Interviewer: What is the target, and where does the binder sit on it?

Designer: The target is ribosome silencing factor from Bacillota. The site spans helices, strands and loops, with aromatic and aliphatic side chains among charged ones. The structures and binding outcomes here all come from computation, and none has been measured.

Interviewer: The target sequence is: MKKEFHDKNDLILKVADDKLAKDITILEMDPGRGICDYFIIMTGRNKNHTQAIADAIEDALYENEIPPLRKDGFREGSWILLDCGETLVHIFTSDQRDFYNLEGLWSKETKDKEGQEKEETEE

The starting design, a 75-residue minibinder, is: SLSNREKFRIEWQKLLLKVYDVVQENPGLSLDEFEKLFSKRFDEIVKKYGMTEDEAVAPRATLMLILPNIYKKNQ

Folding the sequences together gives this model.
Amino acid sequence: MKKEFHDKNDLILKVADDKLAKDITILEMDPGRGICDYFIIMTGRNKNHTQAIADAIEDALYENEIPPLRKDGFREGSWILLDCGETLVHIFTSDQRDFYNLEGLWSKETKDKEGQEKEETEE
Amino acid sequence: SLSNREKFRIEWQKLLLKVYDVVQENPGLSLDEFEKLFSKRFDEIVKKYGMTEDEAVAPRATLMLILPNIYKKNQ
């Protein structure tokens, strides 16, 4: 039995790899803090490459009748977001990925550092 | 020493990390009320640090996609 496409994530990963996306990382979101089940984070070499990766993933998802719900940031290209429901795909240029550091944001160490302030009540 | 862009990132990250706790601590608010609160706060941060619409698109989408998913799981 082939295991290449057990779910939507496997398809996204295969297509991203075929399009030479770099540093593809899957974050399984903490159920107690989960916005979705997964982030898939990857890097394109430049804005044209991020756009090409996004197009390829969108095309593949469409061909499998599971197209993304929305796409944001495509025209600018330095951070493209594909909303795939339970999975959010983030396609960054390298500088934007380092700057926003989504991987570090959801770690306990980053939260402890940012959470030294007491919780605000206004929200 | 910190640029406006860096200040924006820090405030945006704080806002993201607060979503779960704010929803948990305010069980009487509707999703629409939470969306208005977080959208207003995000817009204030964008304006405060002079972020362009292009720069704000993906951070806004990330925040606004987080909120309904957390809200539904809290129900």

How do they meet?

Designer: Binder helix 1 lies against the target's F99, Y100, L102 and L105. Helix 3 reaches target residues including I35, D72, E76 and L88, and both helices touch the target's W79. Each mutant is compared with the parent sequence, meaning the best design so far, and substitutions carry forward only when the mutant improves on it.

Interviewer: What does D54A do in the binder?

Designer: Predicted binding is about the same. The helix 3 aspartate rests against the target's E76, which alanine hardly reaches, so that contact seems to matter little.

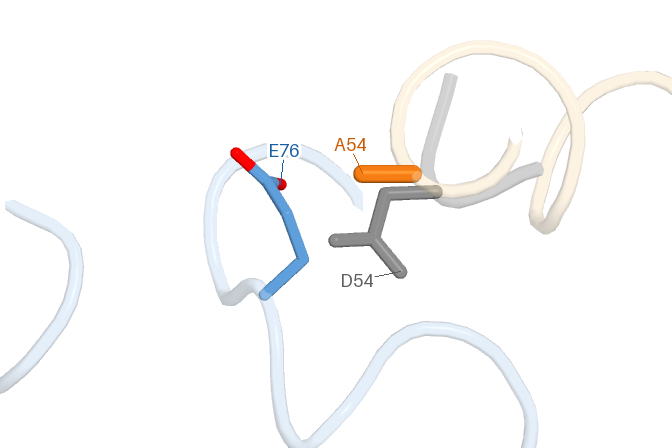
Binder D54A beside target E76, with the old side chain gray, the new one orange and target residues blue. Each close-up shows one of several predicted models, with close polar atoms joined by dashes; the text goes by what most predictions agree on, which may be fewer bonds.

Interviewer: What about R5K+P68R?

Designer: This is a better predicted binder and becomes the parent sequence. In helix 1, lysine stays against the target's F99 but loses arginine's hydrogen bond to Q96. In helix 3, proline had no steady partner, whereas R68 meets the target's R70 despite their like charges. Other contacts shift too, with binder Y20 gaining the target's R33. This mutant alone cannot apportion the credit.

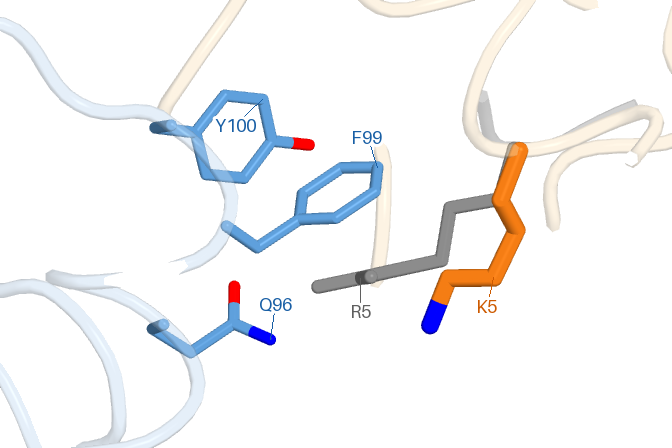
Binder R5K with target Q96, F99 and Y100.

Interviewer: And D54A on this parent sequence?

Designer: Again, computed binding holds level. Alanine gives up most of the contact with the target's E76, at no apparent cost in either background.

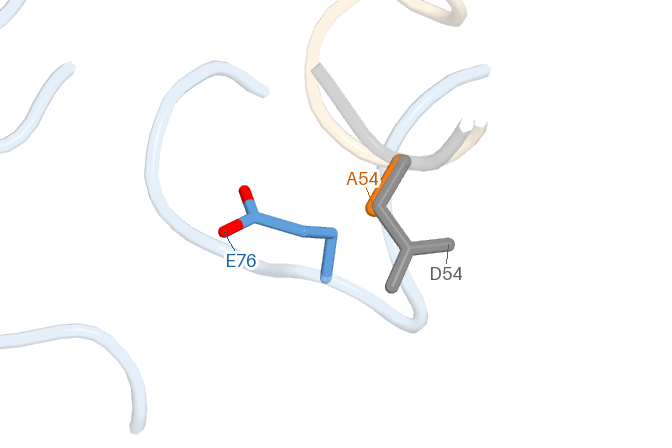
Binder D54A near target E76, with the old binder laid onto the new pose.

Interviewer: How does R9Y fare?

Designer: Predicted binding is far weaker. R9, in helix 1, lies against the target's F99 and Y100 and hydrogen-bonds to the F99 backbone. The mutant cannot be placed reliably, so its contacts are unknown. A rigid ring probably cannot reproduce arginine's flexible reach to that backbone.

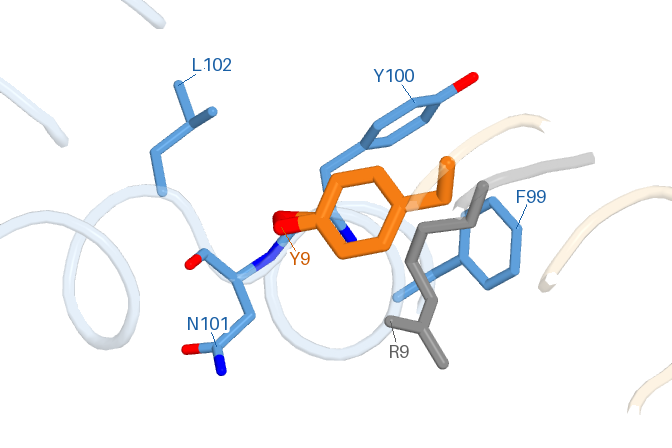
Binder R9Y with target F99, Y100, N101 and L102.

Interviewer: What happens with F8S+L16E?

Designer: Computed binding goes down sharply. In helix 1, F8 only grazes the target's Y100, while L16 rests on its W106. The mutant has no dependable predicted placement. A charge beside tryptophan could be costly, and losing phenylalanine might unsettle the binder's fold, but the effects cannot be separated.

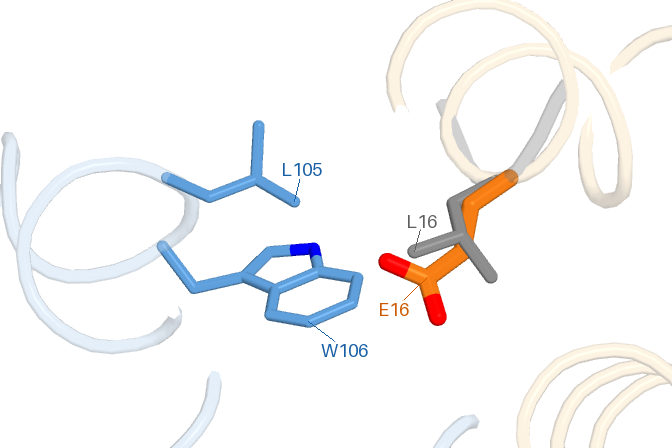
Binder L16E near target L105 and W106, with the mutant laid onto the earlier design's pose.

Interviewer: What about K73A?

Designer: It is expected to enhance affinity greatly, and it joins the parent sequence. The helix 3 lysine touched the target's G34 and formed a salt bridge with D37, while alanine merely brushes G34. Binder N69 gains contact with the target's I35. Perhaps a small side chain lets the helix settle against this loop, outweighing the salt bridge.

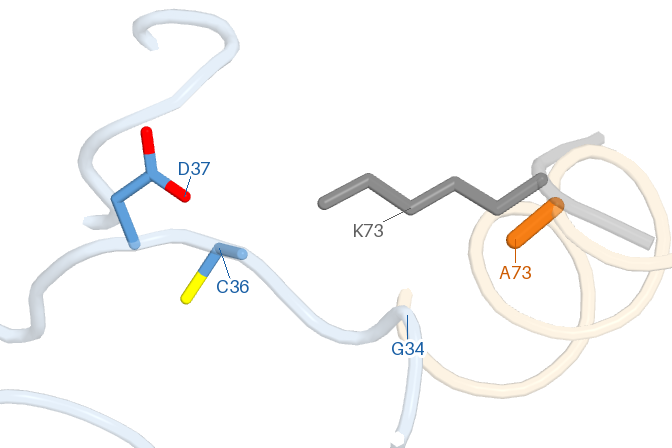
Binder K73A with target G34, C36 and D37.

Interviewer: And A61I?

Designer: The predicted effect is strongly negative. Both side chains touch the target's D72 from helix 3, but with isoleucine, binder D54 loses the target's E76 and binder L65 loses its L88. The added bulk may lever the helix away.

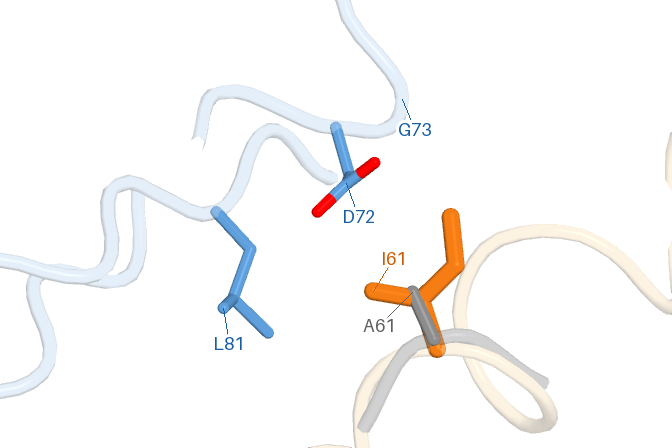
Binder A61I with target D72, G73 and L81.

Interviewer: What comes of Y20R+T62S?

Designer: It is a much poorer predicted binder. Y20, in helix 1, lay against the target's R33. Arginine instead hydrogen-bonds to that residue's backbone and forms a salt bridge with the target's E109. In helix 3, serine touches the target's W79 as threonine did. The new polar bonds may not repay the loss of a ring and a methyl group, though neither substitution can be blamed alone.

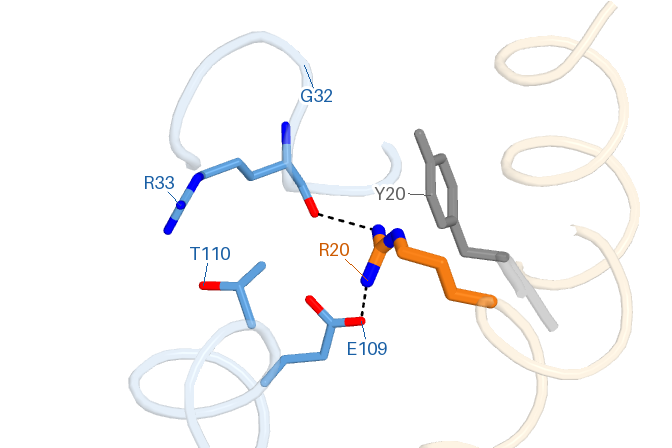
Binder Y20R with target G32, R33, E109 and T110.

Interviewer: How about K5T?

Designer: Expected affinity is essentially unchanged. Lysine leans on the target's F99 and threonine scarcely reaches it, suggesting that a long side chain is optional here. K5 stays.

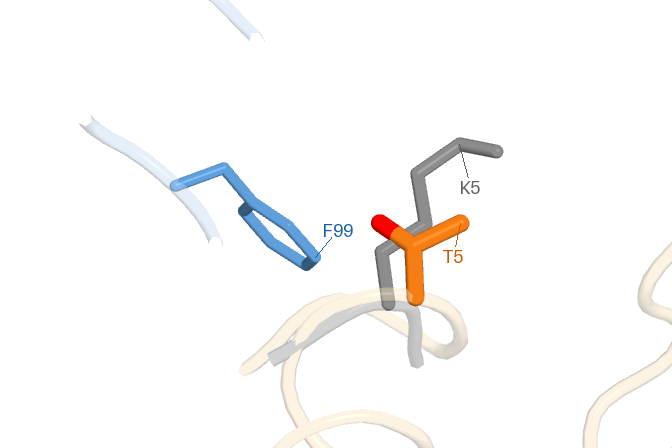
Binder K5T beside target F99.

Interviewer: What does R9K+V57L do?

Designer: Computed binding drops a long way. Lysine keeps arginine's contacts with the target's F99 and Y100, including the backbone hydrogen bond. In helix 3, valine skims the target's G73, and leucine skims both D72 and G73. Binder T62 loses the target's W79, but the contacts do not readily explain so large a drop or show which substitution causes it.

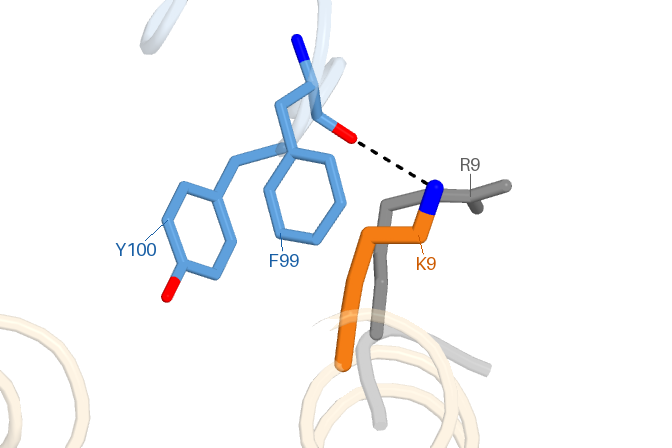
Binder R9K with target F99 and Y100.

Interviewer: And E6I?

Designer: It is expected to reduce affinity. Both side chains make only glancing contact from helix 1 with the target's F99, so the contacts leave this unexplained.

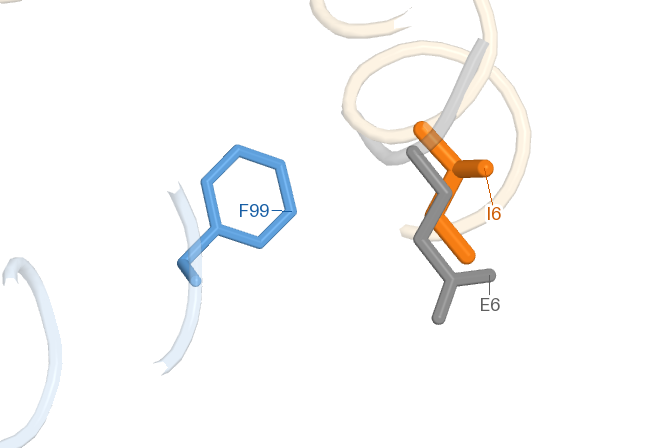
Binder E6I beside target F99.

Interviewer: What about I70Q?

Designer: Predicted binding is much weaker. The helix 3 isoleucine sits against the target's I35, a good hydrophobic match. Glutamine loses that contact and only brushes the target's R33 and G34, while binder T62 comes off W79. A polar amide seems poorly suited to covering I35.

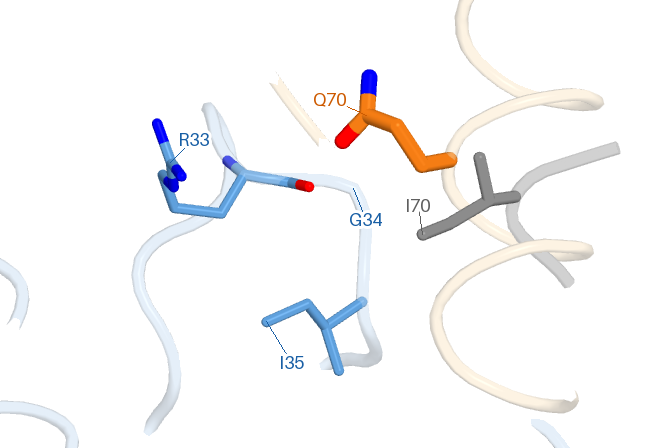
Binder I70Q with target R33, G34 and I35.

Interviewer: How does R9I compare?

Designer: Its predicted effect is negative. Isoleucine still touches the target's F99 and Y100, but its side chain cannot donate arginine's hydrogen bond to the F99 backbone. Hydrophobic contact alone appears to do only part of arginine's job.

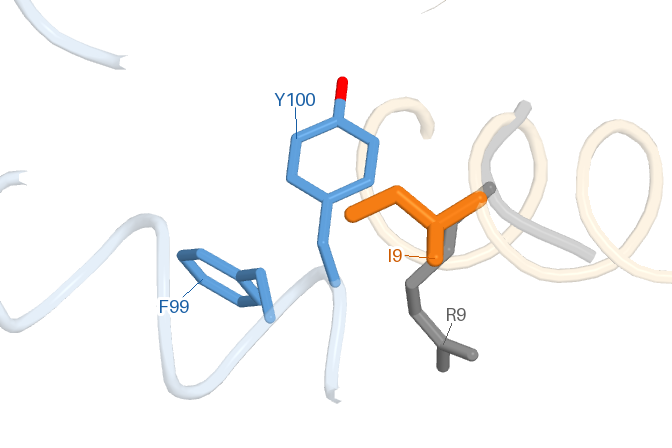
Binder R9I with target F99 and Y100.

Interviewer: And A73V?

Designer: Computed binding goes down, although valine makes fuller contact with the target's G34 than alanine does. Lysine also made that contact and also ranked below alanine, which suggests that this loop prefers a small neighbor.

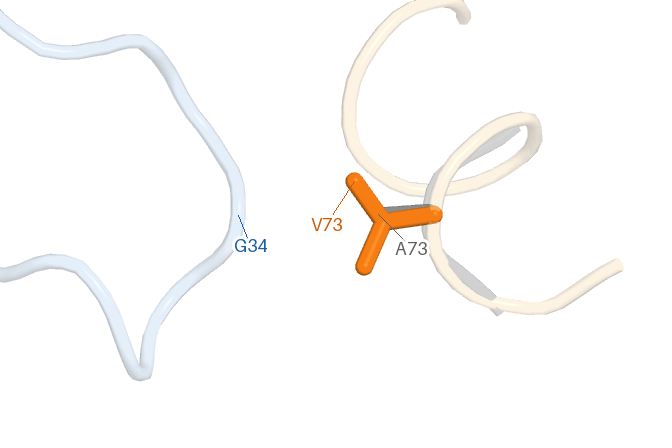
Binder A73V beside target G34.

Interviewer: What happens with D54E?

Designer: The predicted effect is neutral. The longer acid trades contact with the target's E76 for a salt bridge with its R75. Such pairs can yield little when water competes for both charges. D54 stays.

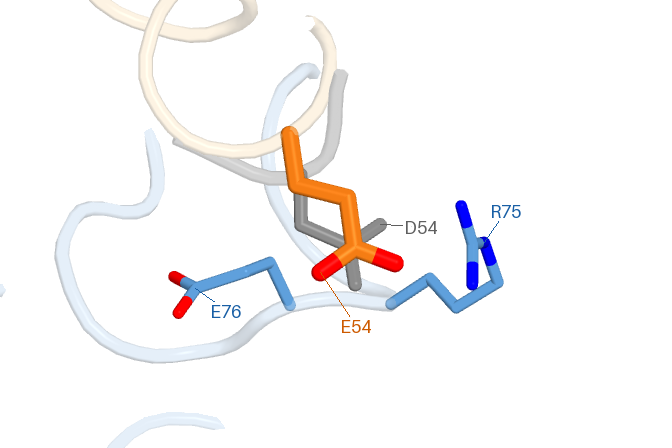
Binder D54E with target R75 and E76.

Interviewer: What about L65T?

Designer: Predicted binding is stronger, and this mutant becomes the parent sequence. Leucine reached from helix 3 to L81, D83 and L88 on the target's strands, while threonine keeps only L88. The contacts alone do not explain the gain, though threonine's shape or polarity may suit this partly charged surface.

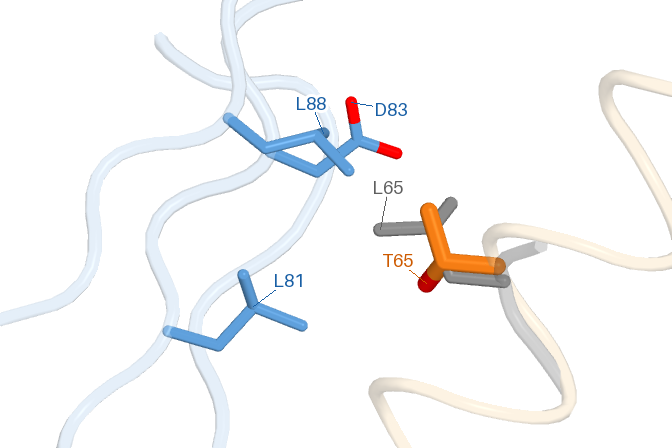
Binder L65T with target L81, D83 and L88.

Interviewer: How does T52S+R68P fare?

Designer: It is a poorer predicted binder. Position 52, in a binder loop, has no steady target contact with either residue. Proline removes the like-charge pairing with the target's R70. Elsewhere, binder D54 gains a salt bridge to the target's R75, and binder T62 loses W79. Proline's tendency to distort helices would fit both this result and R5K+P68R, but neither mutant isolates position 68.

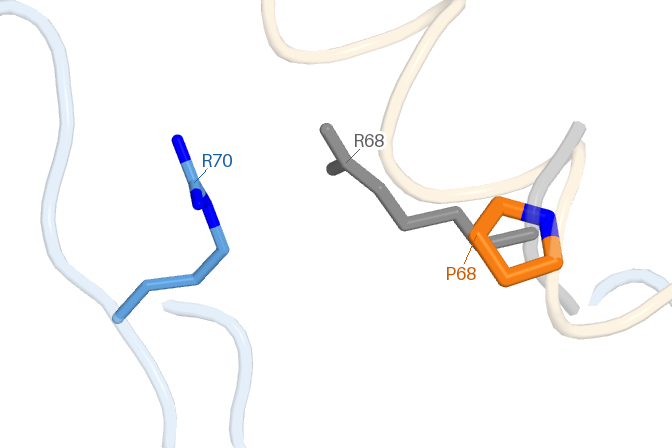
Binder R68P beside target R70.

Interviewer: And E6D?

Designer: Computed binding hardly moves. Aspartate, like glutamate, only grazes the target's F99. Set beside E6I, this hints that an acidic or polar residue suits the position for reasons beyond direct contact. E6 stays.

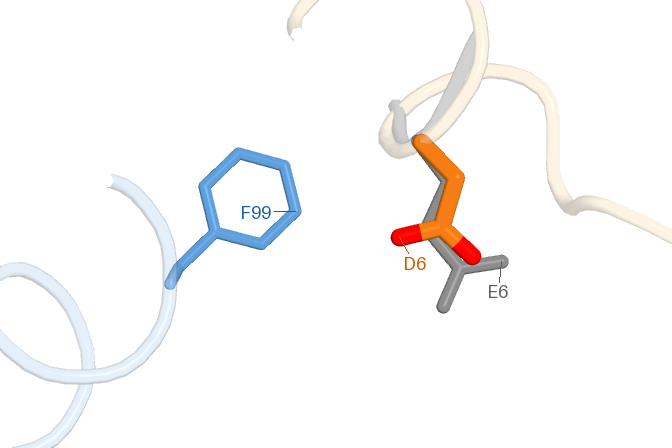
Binder E6D beside target F99.

Interviewer: What does V57A+T65I do?

Designer: Predicted affinity stays about level, so neither substitution is kept. Alanine skims the target's D72 and G73, where valine skimmed G73. Isoleucine keeps threonine's contact with the target's L88 and adds R70, L81 and D83. Binder R68 gains a salt bridge to the target's D83 and binder E6 settles on F99, while binder T62 loses W79. The extra contacts bring no net gain, though the substitutions could be offsetting each other.

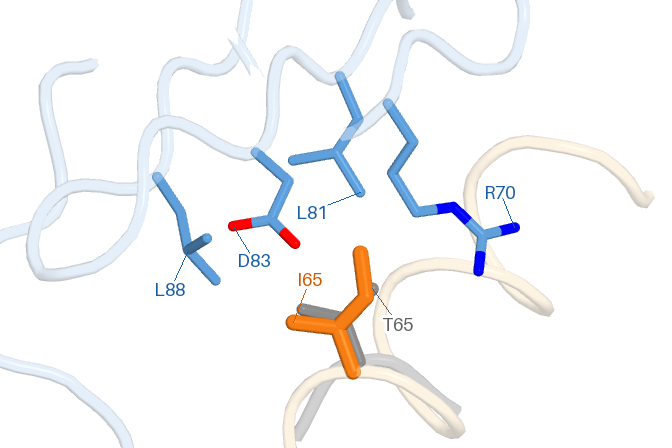
Binder T65I with target R70, L81, D83 and L88.

Interviewer: Which design ranks best overall?

Designer: The one carrying R5K+L65T+P68R+K73A. It is a far better predicted binder than the starting design, and its interface is modelled with confidence.

Its sequence is: SLSNKEKFRIEWQKLLLKVYDVVQENPGLSLDEFEKLFSKRFDEIVKKYGMTEDEAVAPRATLMTILRNIYKANQ

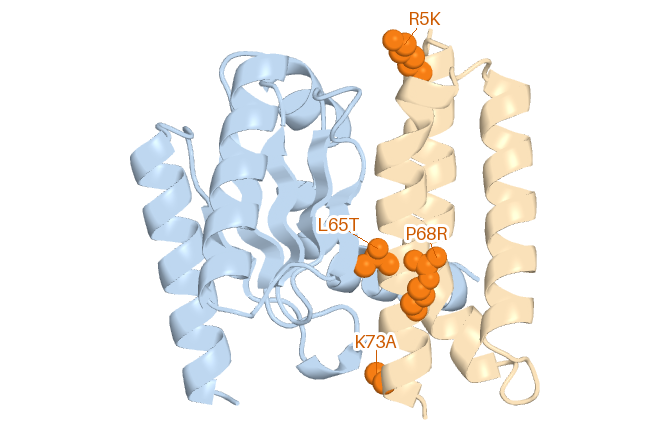
The whole final complex, with the target pale blue, the binder pale orange and the side chains that differ from the start as orange spheres.

Interviewer: What does this target want from a binder?

Designer: The predictions favor covering the target's W79, F99, Y100 and nearby leucines while fitting closely against its I35 loop. On binder helix 1, they favor arginine at 9, which combines aromatic contact with a backbone hydrogen bond. Binder W12, Q13 and L17, along with A58, P59, I66 and N69 on helix 3, also form the interface, though no mutant tests them.

On helix 3, the predictions favor hydrophobic isoleucine at 70, small alanines at 61 and 73, and threonine over leucine at 65. Keeping binder F8, L16, Y20, T62 and R68 looks prudent, although that evidence comes from paired substitutions. Positions 5 and 54 tolerate the alternatives tried, and position 6 accepts either acid.

They disfavor replacing binder R9, adding bulk at 61 or 73, putting glutamine at 70 or isoleucine at 6, and probably proline at 68. On this surface, predicted binding seems to depend more on each side chain fitting its space than on extra contacts or salt bridges.